# A nanobody against a Lar family protein

How do you grip a surface that is mostly loop, with aromatic rings sitting beside acidic side chains and exposed backbone? The rings invite nonpolar cover, while the polar groups need partners to replace the water they give up. This is the problem posed by our target, a bacterial restriction alleviation protein of the Lar family.

The target sequence: MKKIKCISPDETFFIYKTAFSGYVCPVCGEAGLKERPYDDDGSPSFEMCTCGFEFGFDDSPLASKEAVNGIKENWKRWRVKVIEEAATNRESLKQLEANLRNINIRLAFDLIPVEIEKDEQDGTGQRR

The starting nanobody, our binder: EVQLVESGGGLVQAGGSLRLSCAASGFTFSSGNTTWYRQAPGKEREWVAAIGTRGKTNYADSVKGRFTISRDNSKNTVYLQMNSLKPEDTAVYYCNVFGYSKTGPPFDYWGQGTQVTVSS

Backbone model:
Amino acid sequence: MKKIKCISPDETFFIYKTAFSGYVCPVCGEAGLKERPYDDDGSPSFEMCTCGFEFGFDDSPLASKEAVNGIKENWKRWRVKVIEEAATNRESLKQLEANLRNINIRLAFDLIPVEIEKDEQDGTGQRR
Amino acid sequence: EVQLVESGGGLVQAGGSLRLSCAASGFTFSSGNTTWYRQAPGKEREWVAAIGTRGKTNYADSVKGRFTISRDNSKNTVYLQMNSLKPEDTAVYYCNVFGYSKTGPPFDYWGQGTQVTVSS
């Protein structure tokens, strides 16, 4: 996965790209977005991921009552909903866990999403 | 030039219905969120409902189940269907479009508003 930096006026964040399947959803890790979800300046695509998150809508307090300030915070809040829905079905949860690894996220024992640290992700013990 | 024109406001008894329209002209894109706001005298402007470019909708708790936002792309018009109206819905209703363009600043267009008055 290629990590891409985006710098908006109020926030710096990262998105992920694959060479063959396109862009990765920064919410759920699904590798199949048709468009780049955010430009280098943070401008959204307005594409909707299969997880239901629409870039430019669900991260905008002007458009969504549940949205808060901060793009990454809106991703985290939506991800909780995605996890809760997936947890009702074992195969859905396994698929979501696999997708979340695309964005360096794992589910802890209580299904709380945590970022994968370098040493935890690299089981060989190599340092970067 | 972009213009947004609201219409469909008026006087209605409590429990009645109105359908507001927001007709857009002068732009060549559909890459913006359309939002209805309302403002009663002496109060701050209140977010009511929004529709995204892909048709996703969201509503304020005070109007959920009573109001429906929709879009007809062939008429370049967004609607707010208001049912089971209450006196507290009395306000001037404004249509807003916020979006992005490749070559300029973000769009932030507002209509002039349409009055809705709900009598008890």

Nothing here is measured in an experiment; all structures and binding effects are computational predictions. Numbering runs sequentially along each chain, without an antibody scheme, and every replacement is made in the binder.

## CDR1 and CDR2 around the target's F46 and F57

Adding N33R to the starting binder should make binding much weaker. In CDR1, N33 hydrogen bonds to the backbone of the target's G56 and rests against its F57 and A63. With arginine, no reliable pose emerges, perhaps because the long side chain cannot fit there.

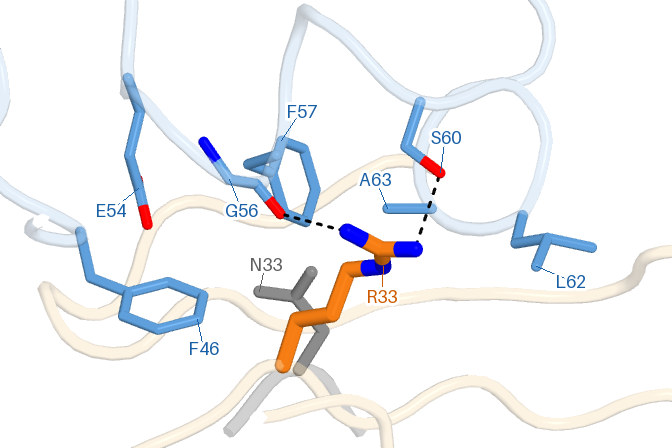
N33R near the target's G56, F57 and A63, with the old side chain gray, the new one orange and target residues blue. Dashes in these pictures mark polar contacts in a single prediction; the description keeps to bonds found in a majority of the models.

N58Y, in CDR2, is expected to weaken binding greatly. The asparagine lies against the target's F57. A tyrosine might stack on that ring, but the binder's placement becomes uncertain, possibly through crowding.

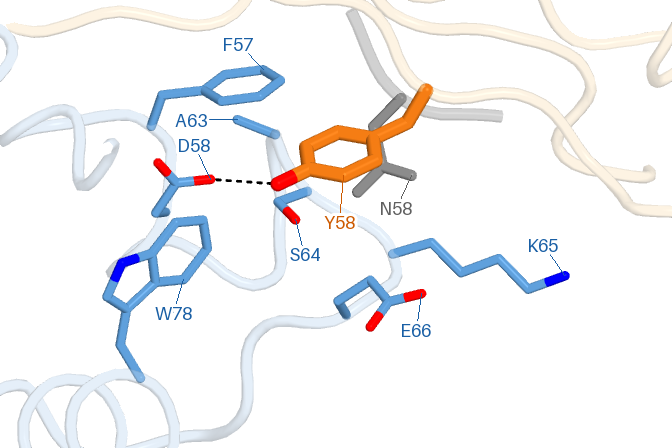
N58Y beside the target's F57, S64 and K65.

Now we examine S31R in CDR1. It enhances predicted binding. Serine only grazes the target's F46, whereas arginine lies against it and hydrogen bonds to the backbone of the target's P44, so reach probably helps. Elsewhere, the binder's R54 gains contact with the target's M48, and the binder's T35 loses its bond to the target's L62 backbone. We carry S31R forward.

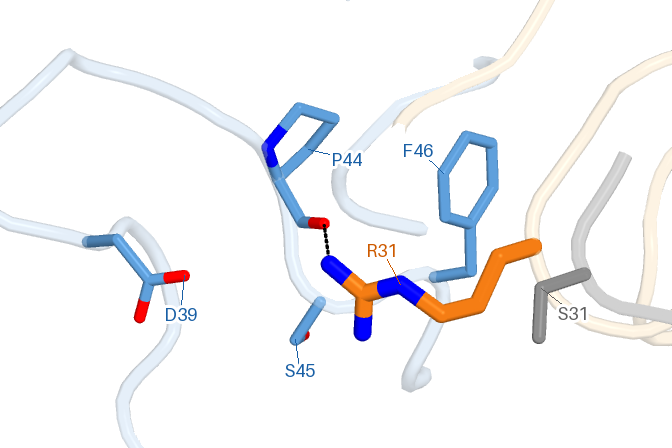
S31R near the target's P44 and F46.

Our model suggests that N58S enhances recognition of the target. In the running best, the asparagine sits against the target's S64 and K65. Serine touches the target's F57 and S64 and hydrogen bonds to its K65 backbone, plausibly because a smaller residue lets the chains approach closely. N58S stays too.

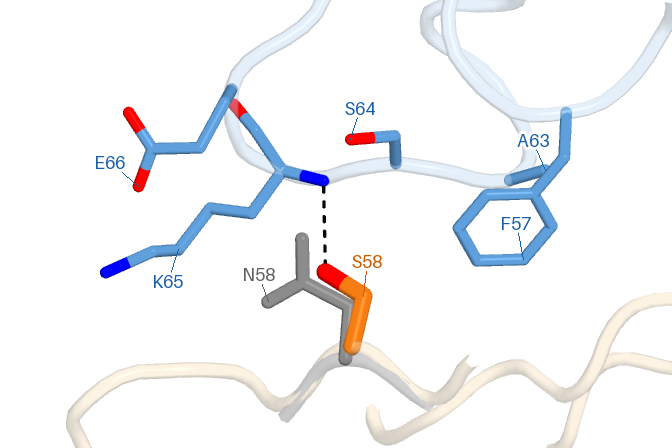
N58S with the target's F57, S64 and K65.

Predicted binding after K56Y is far worse than that of the running best. This CDR2 lysine lies along the target's E54, F57 and D58, forms a salt bridge with that aspartate, and hydrogen bonds to the target's G52 backbone. Tyrosine yields no dependable pose, presumably because an uncharged ring suits this acidic patch poorly.

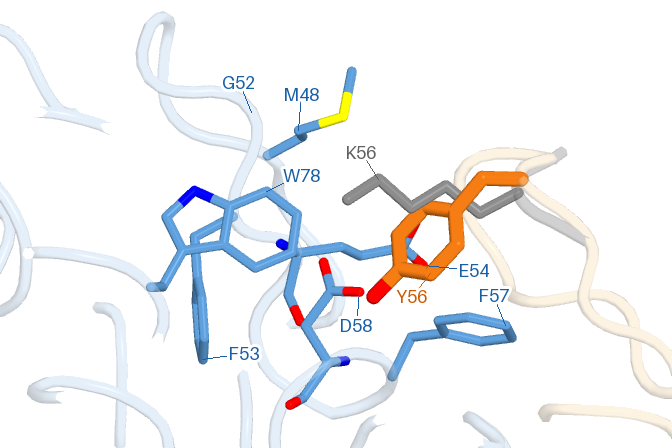
K56Y overlaid on the earlier design's pose, near the target's G52, E54, F57 and D58.

Adding S58R should make binding much weaker. Arginine gives up serine's bond to the target's K65 backbone, though it forms salt bridges with the target's D58 and E66 and hydrogen bonds to its S64. Meanwhile the binder's W47, R54 and D61 lose polar contacts with the target's L62, E47 and K65, respectively. Its bulk seems to cost more than its charge earns.

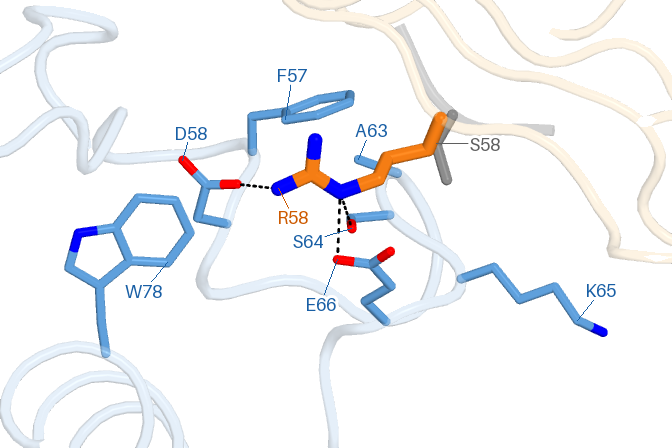
S58R among the target's D58, S64, K65 and E66.

## Along CDR2 and across to CDR1

Y59S is expected to leave binding about as it is. Both residues at this CDR2 position only brush the target's K65. The binder's K64 comes near that same lysine, a meeting of like charges with no evident cost. The running best is unchanged.

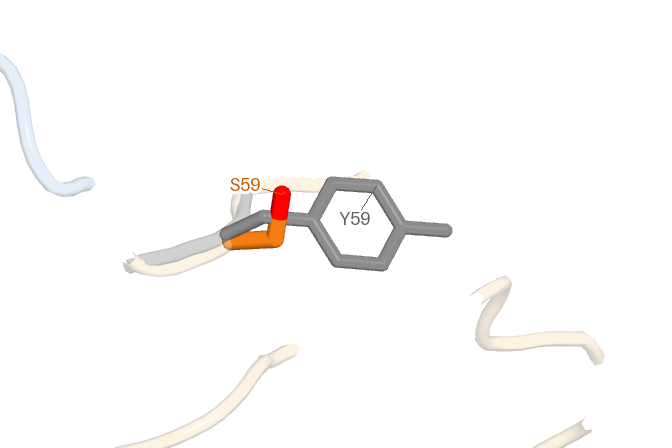
Y59S, with no target residue close enough to be drawn.

Here we examine A50S+G52T+T53S, all in CDR2. Together they sharply diminish predicted binding. Beforehand, A50 rests on the target's A63, G52 skims its E54 and F57, and T53 touches its F46 while bonding through the backbone to its E54. Afterward there is no trustworthy pose. Bulk at the glycine could be responsible, but we cannot separate the replacements.

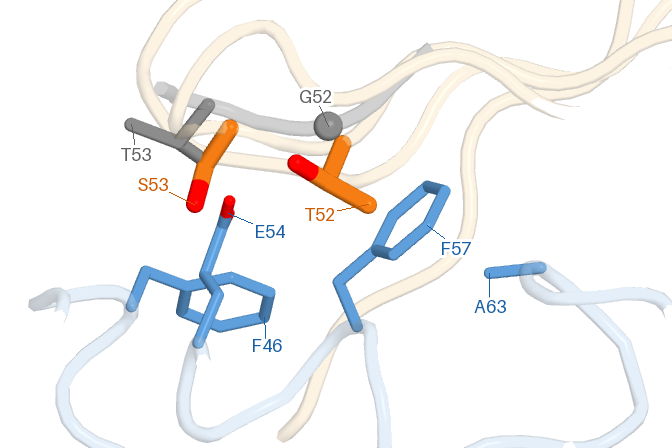
T53S and G52T overlaid on the earlier design's pose, near the target's F46, E54 and F57.

Our model suggests that I51V+R54P+T57K, also in CDR2, severely hinders recognition. Binder positions 51 and 57 scarcely meet the target's F57, before or after. Proline at 54 touches the target's M48 and E54, but lacks arginine's salt bridge to its E47 and backbone bond to its E54. With no charge and no amide hydrogen, proline is a plausible culprit, though it is not tested alone.

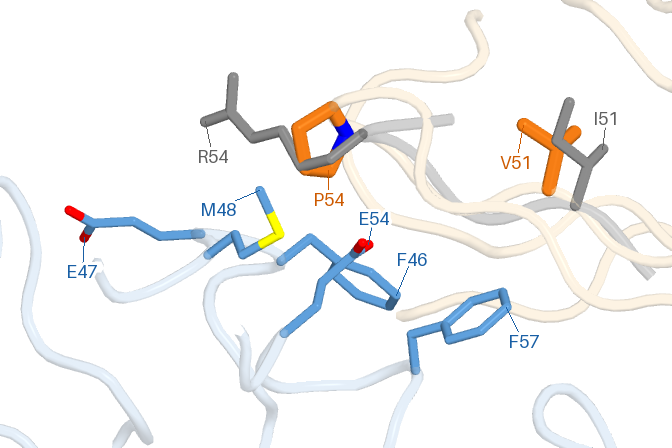
R54P and I51V near the target's E47, M48, E54 and F57.

Predicted binding after R31F is worse than that of the running best. Phenylalanine cannot make arginine's hydrogen bond to the target's P44 backbone, and it only grazes the target's F46. The binder's T53 gains a bond to that F46 backbone, apparently too little to compensate.

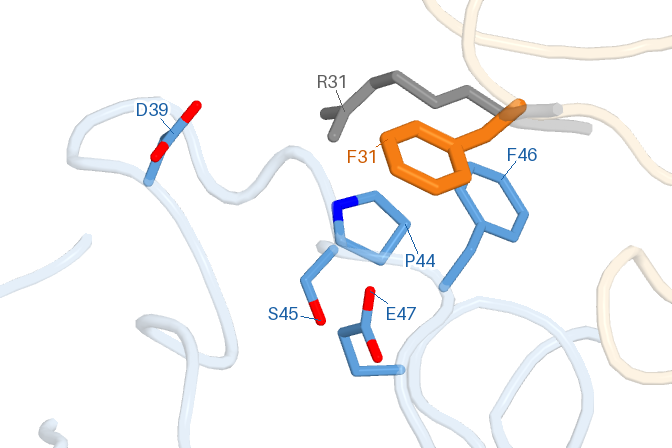
R31F beside the target's P44 and F46.

Adding I51L should make binding little different. Both side chains hardly reach the target's F57, and although the binder's N33 picks up contact with the target's F46, we keep the isoleucine.

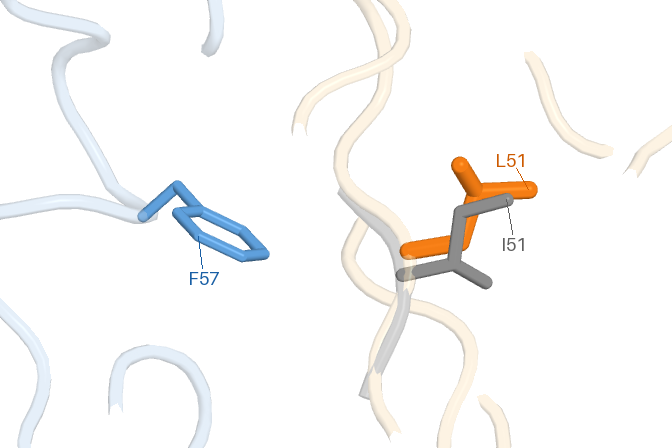
I51L near the target's F57.

T35I+T53V+Y59S is expected to improve binding. In CDR1, isoleucine settles against the target's L62, which threonine only skims. Valine at 53 keeps threonine's contact with the target's F46 and backbone bond to its E54. The binder's K64 again nears the target's K65, and the binder's R54 loses its salt bridge to the target's E47.

Y59S alone made little difference, so the gain probably comes from better nonpolar matching at 35, 53 or both. All three replacements enter the running best.

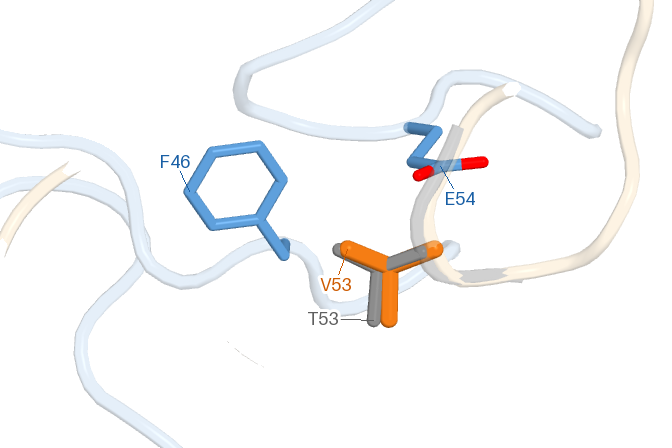
T53V with the target's F46 and E54.

## Facing the target's F57 and the loop beyond

Next we examine G52R. It greatly diminishes predicted binding. Glycine hardly touches the target, while arginine presses on the target's E54 and F57 and forms salt bridges with its E54 and D58. But the pose shifts: the binder's W47 and A50 leave the target's K65 and A63, and the binder's V53 loses its backbone bond. There appears to be no room for this side chain in the original pose.

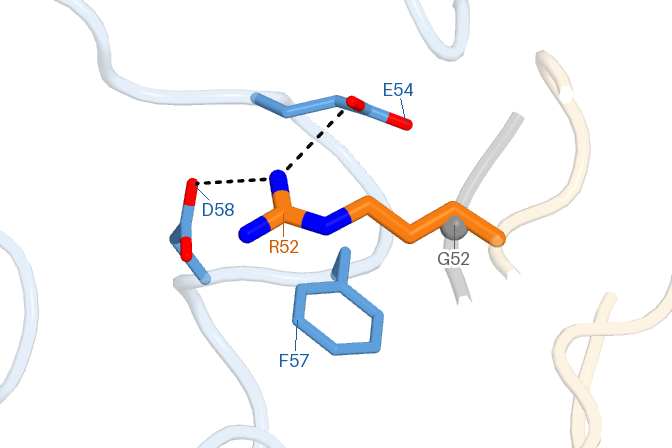
G52R among the target's E54, F57 and D58.

Our model suggests that T57F has little effect on recognition. Either residue at this CDR2 position only brushes the target's F57. The binder's S58 gains a hydrogen bond to the target's A63 backbone, while the binder's R54 loses its backbone bond to the target's E54. Threonine stays.

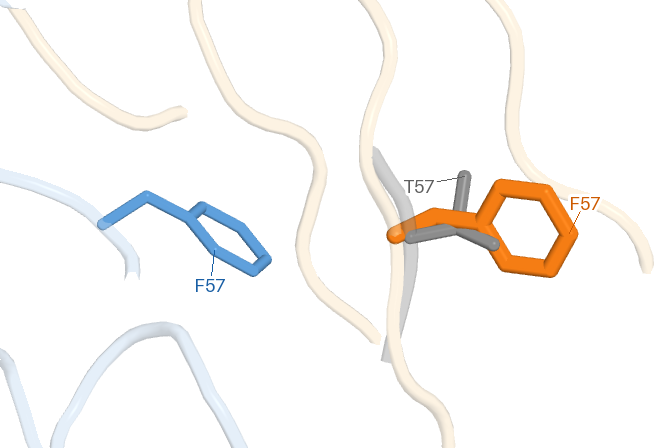
The binder's T57F near the target's F57.

Predicted binding after A50P is worse than that of the running best. Proline keeps alanine's contact with the target's A63 and adds its F57. However, the binder's S58 lets go of the target's S64 and K65, and the binder's R54 loses its backbone bond to the target's E54. The larger, rigid ring may be displacing CDR2.

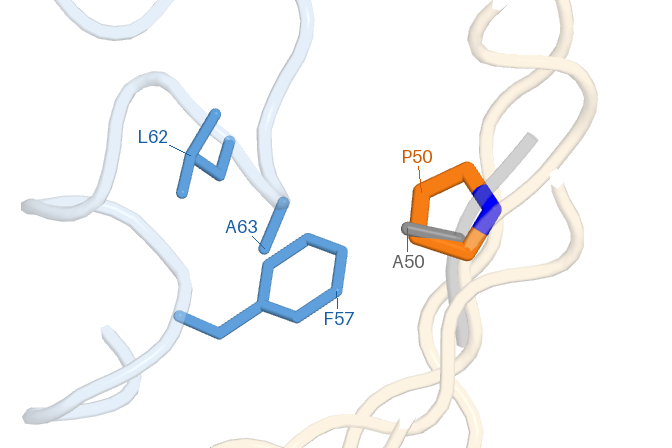
A50P beside the target's F57, L62 and A63.

Adding A50I should make binding much weaker. Isoleucine also reaches the target's F57 as well as its A63, but the binder's N33 loses that alanine, and the binder's I35 and W47 lose their hold on the target's L62. The extra bulk probably props the surfaces apart.

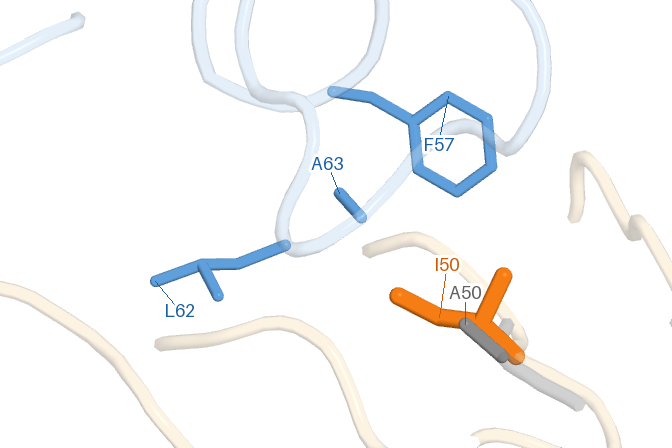
A50I beside the target's F57, L62 and A63.

S58Y is expected to weaken binding greatly. Tyrosine spreads over the target's F57, S64 and E66 but forfeits serine's bond to its K65 backbone, and the binder's K56 loses contact with the target's E54. As with the earlier tyrosine and arginine here, size is the likely problem.

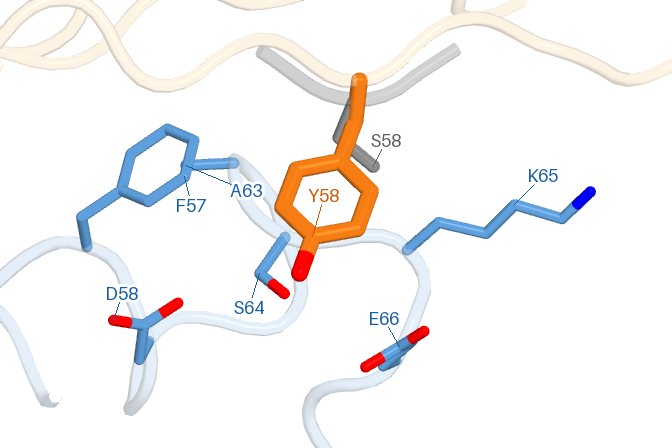
S58Y among the target's F57, S64, K65 and E66.

## The whole interface

The best design overall carries S31R+T35I+T53V+N58S+Y59S. Its predicted binding is far better than that of the start, and its interface is modelled with confidence.

Its sequence: EVQLVESGGGLVQAGGSLRLSCAASGFTFSRGNTIWYRQAPGKEREWVAAIGVRGKTSSADSVKGRFTISRDNSKNTVYLQMNSLKPEDTAVYYCNVFGYSKTGPPFDYWGQGTQVTVSS

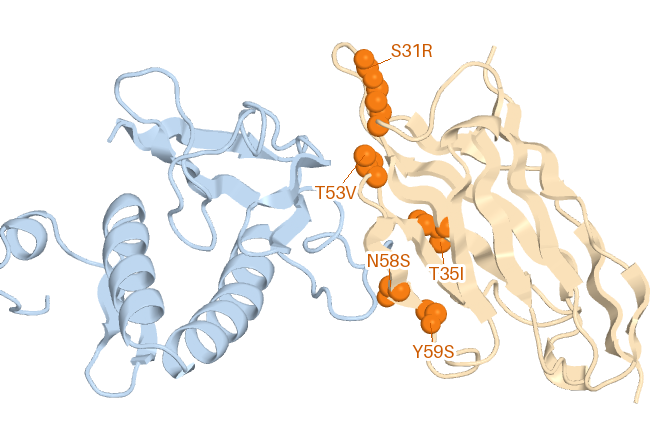
The final complex, with the target pale blue, the binder pale orange and side chains that differ from the start as orange spheres.

So what does this target want? The predictions favor lysine at binder position 56 facing the target's acidic patch, and asparagine at 33 bonding to its backbone. They favor isoleucine at 35 and valine at 53, judged together, against the target's L62 and F46. Arginine is preferred at 31, although its contacts are not prominent in the final model. The binder's R54 supplies backbone bonds, while its untested W47, D61 and Y100 complete the interface. Binder positions 51, 57 and 59 appear more forgiving.

Above all, the predictions favor small residues where the chains come close: alanine at binder position 50, glycine at 52 and serine at 58. They argue against bulk at those positions, even when it brings new salt bridges or aromatic contact, because it tends to disturb the contacts around it.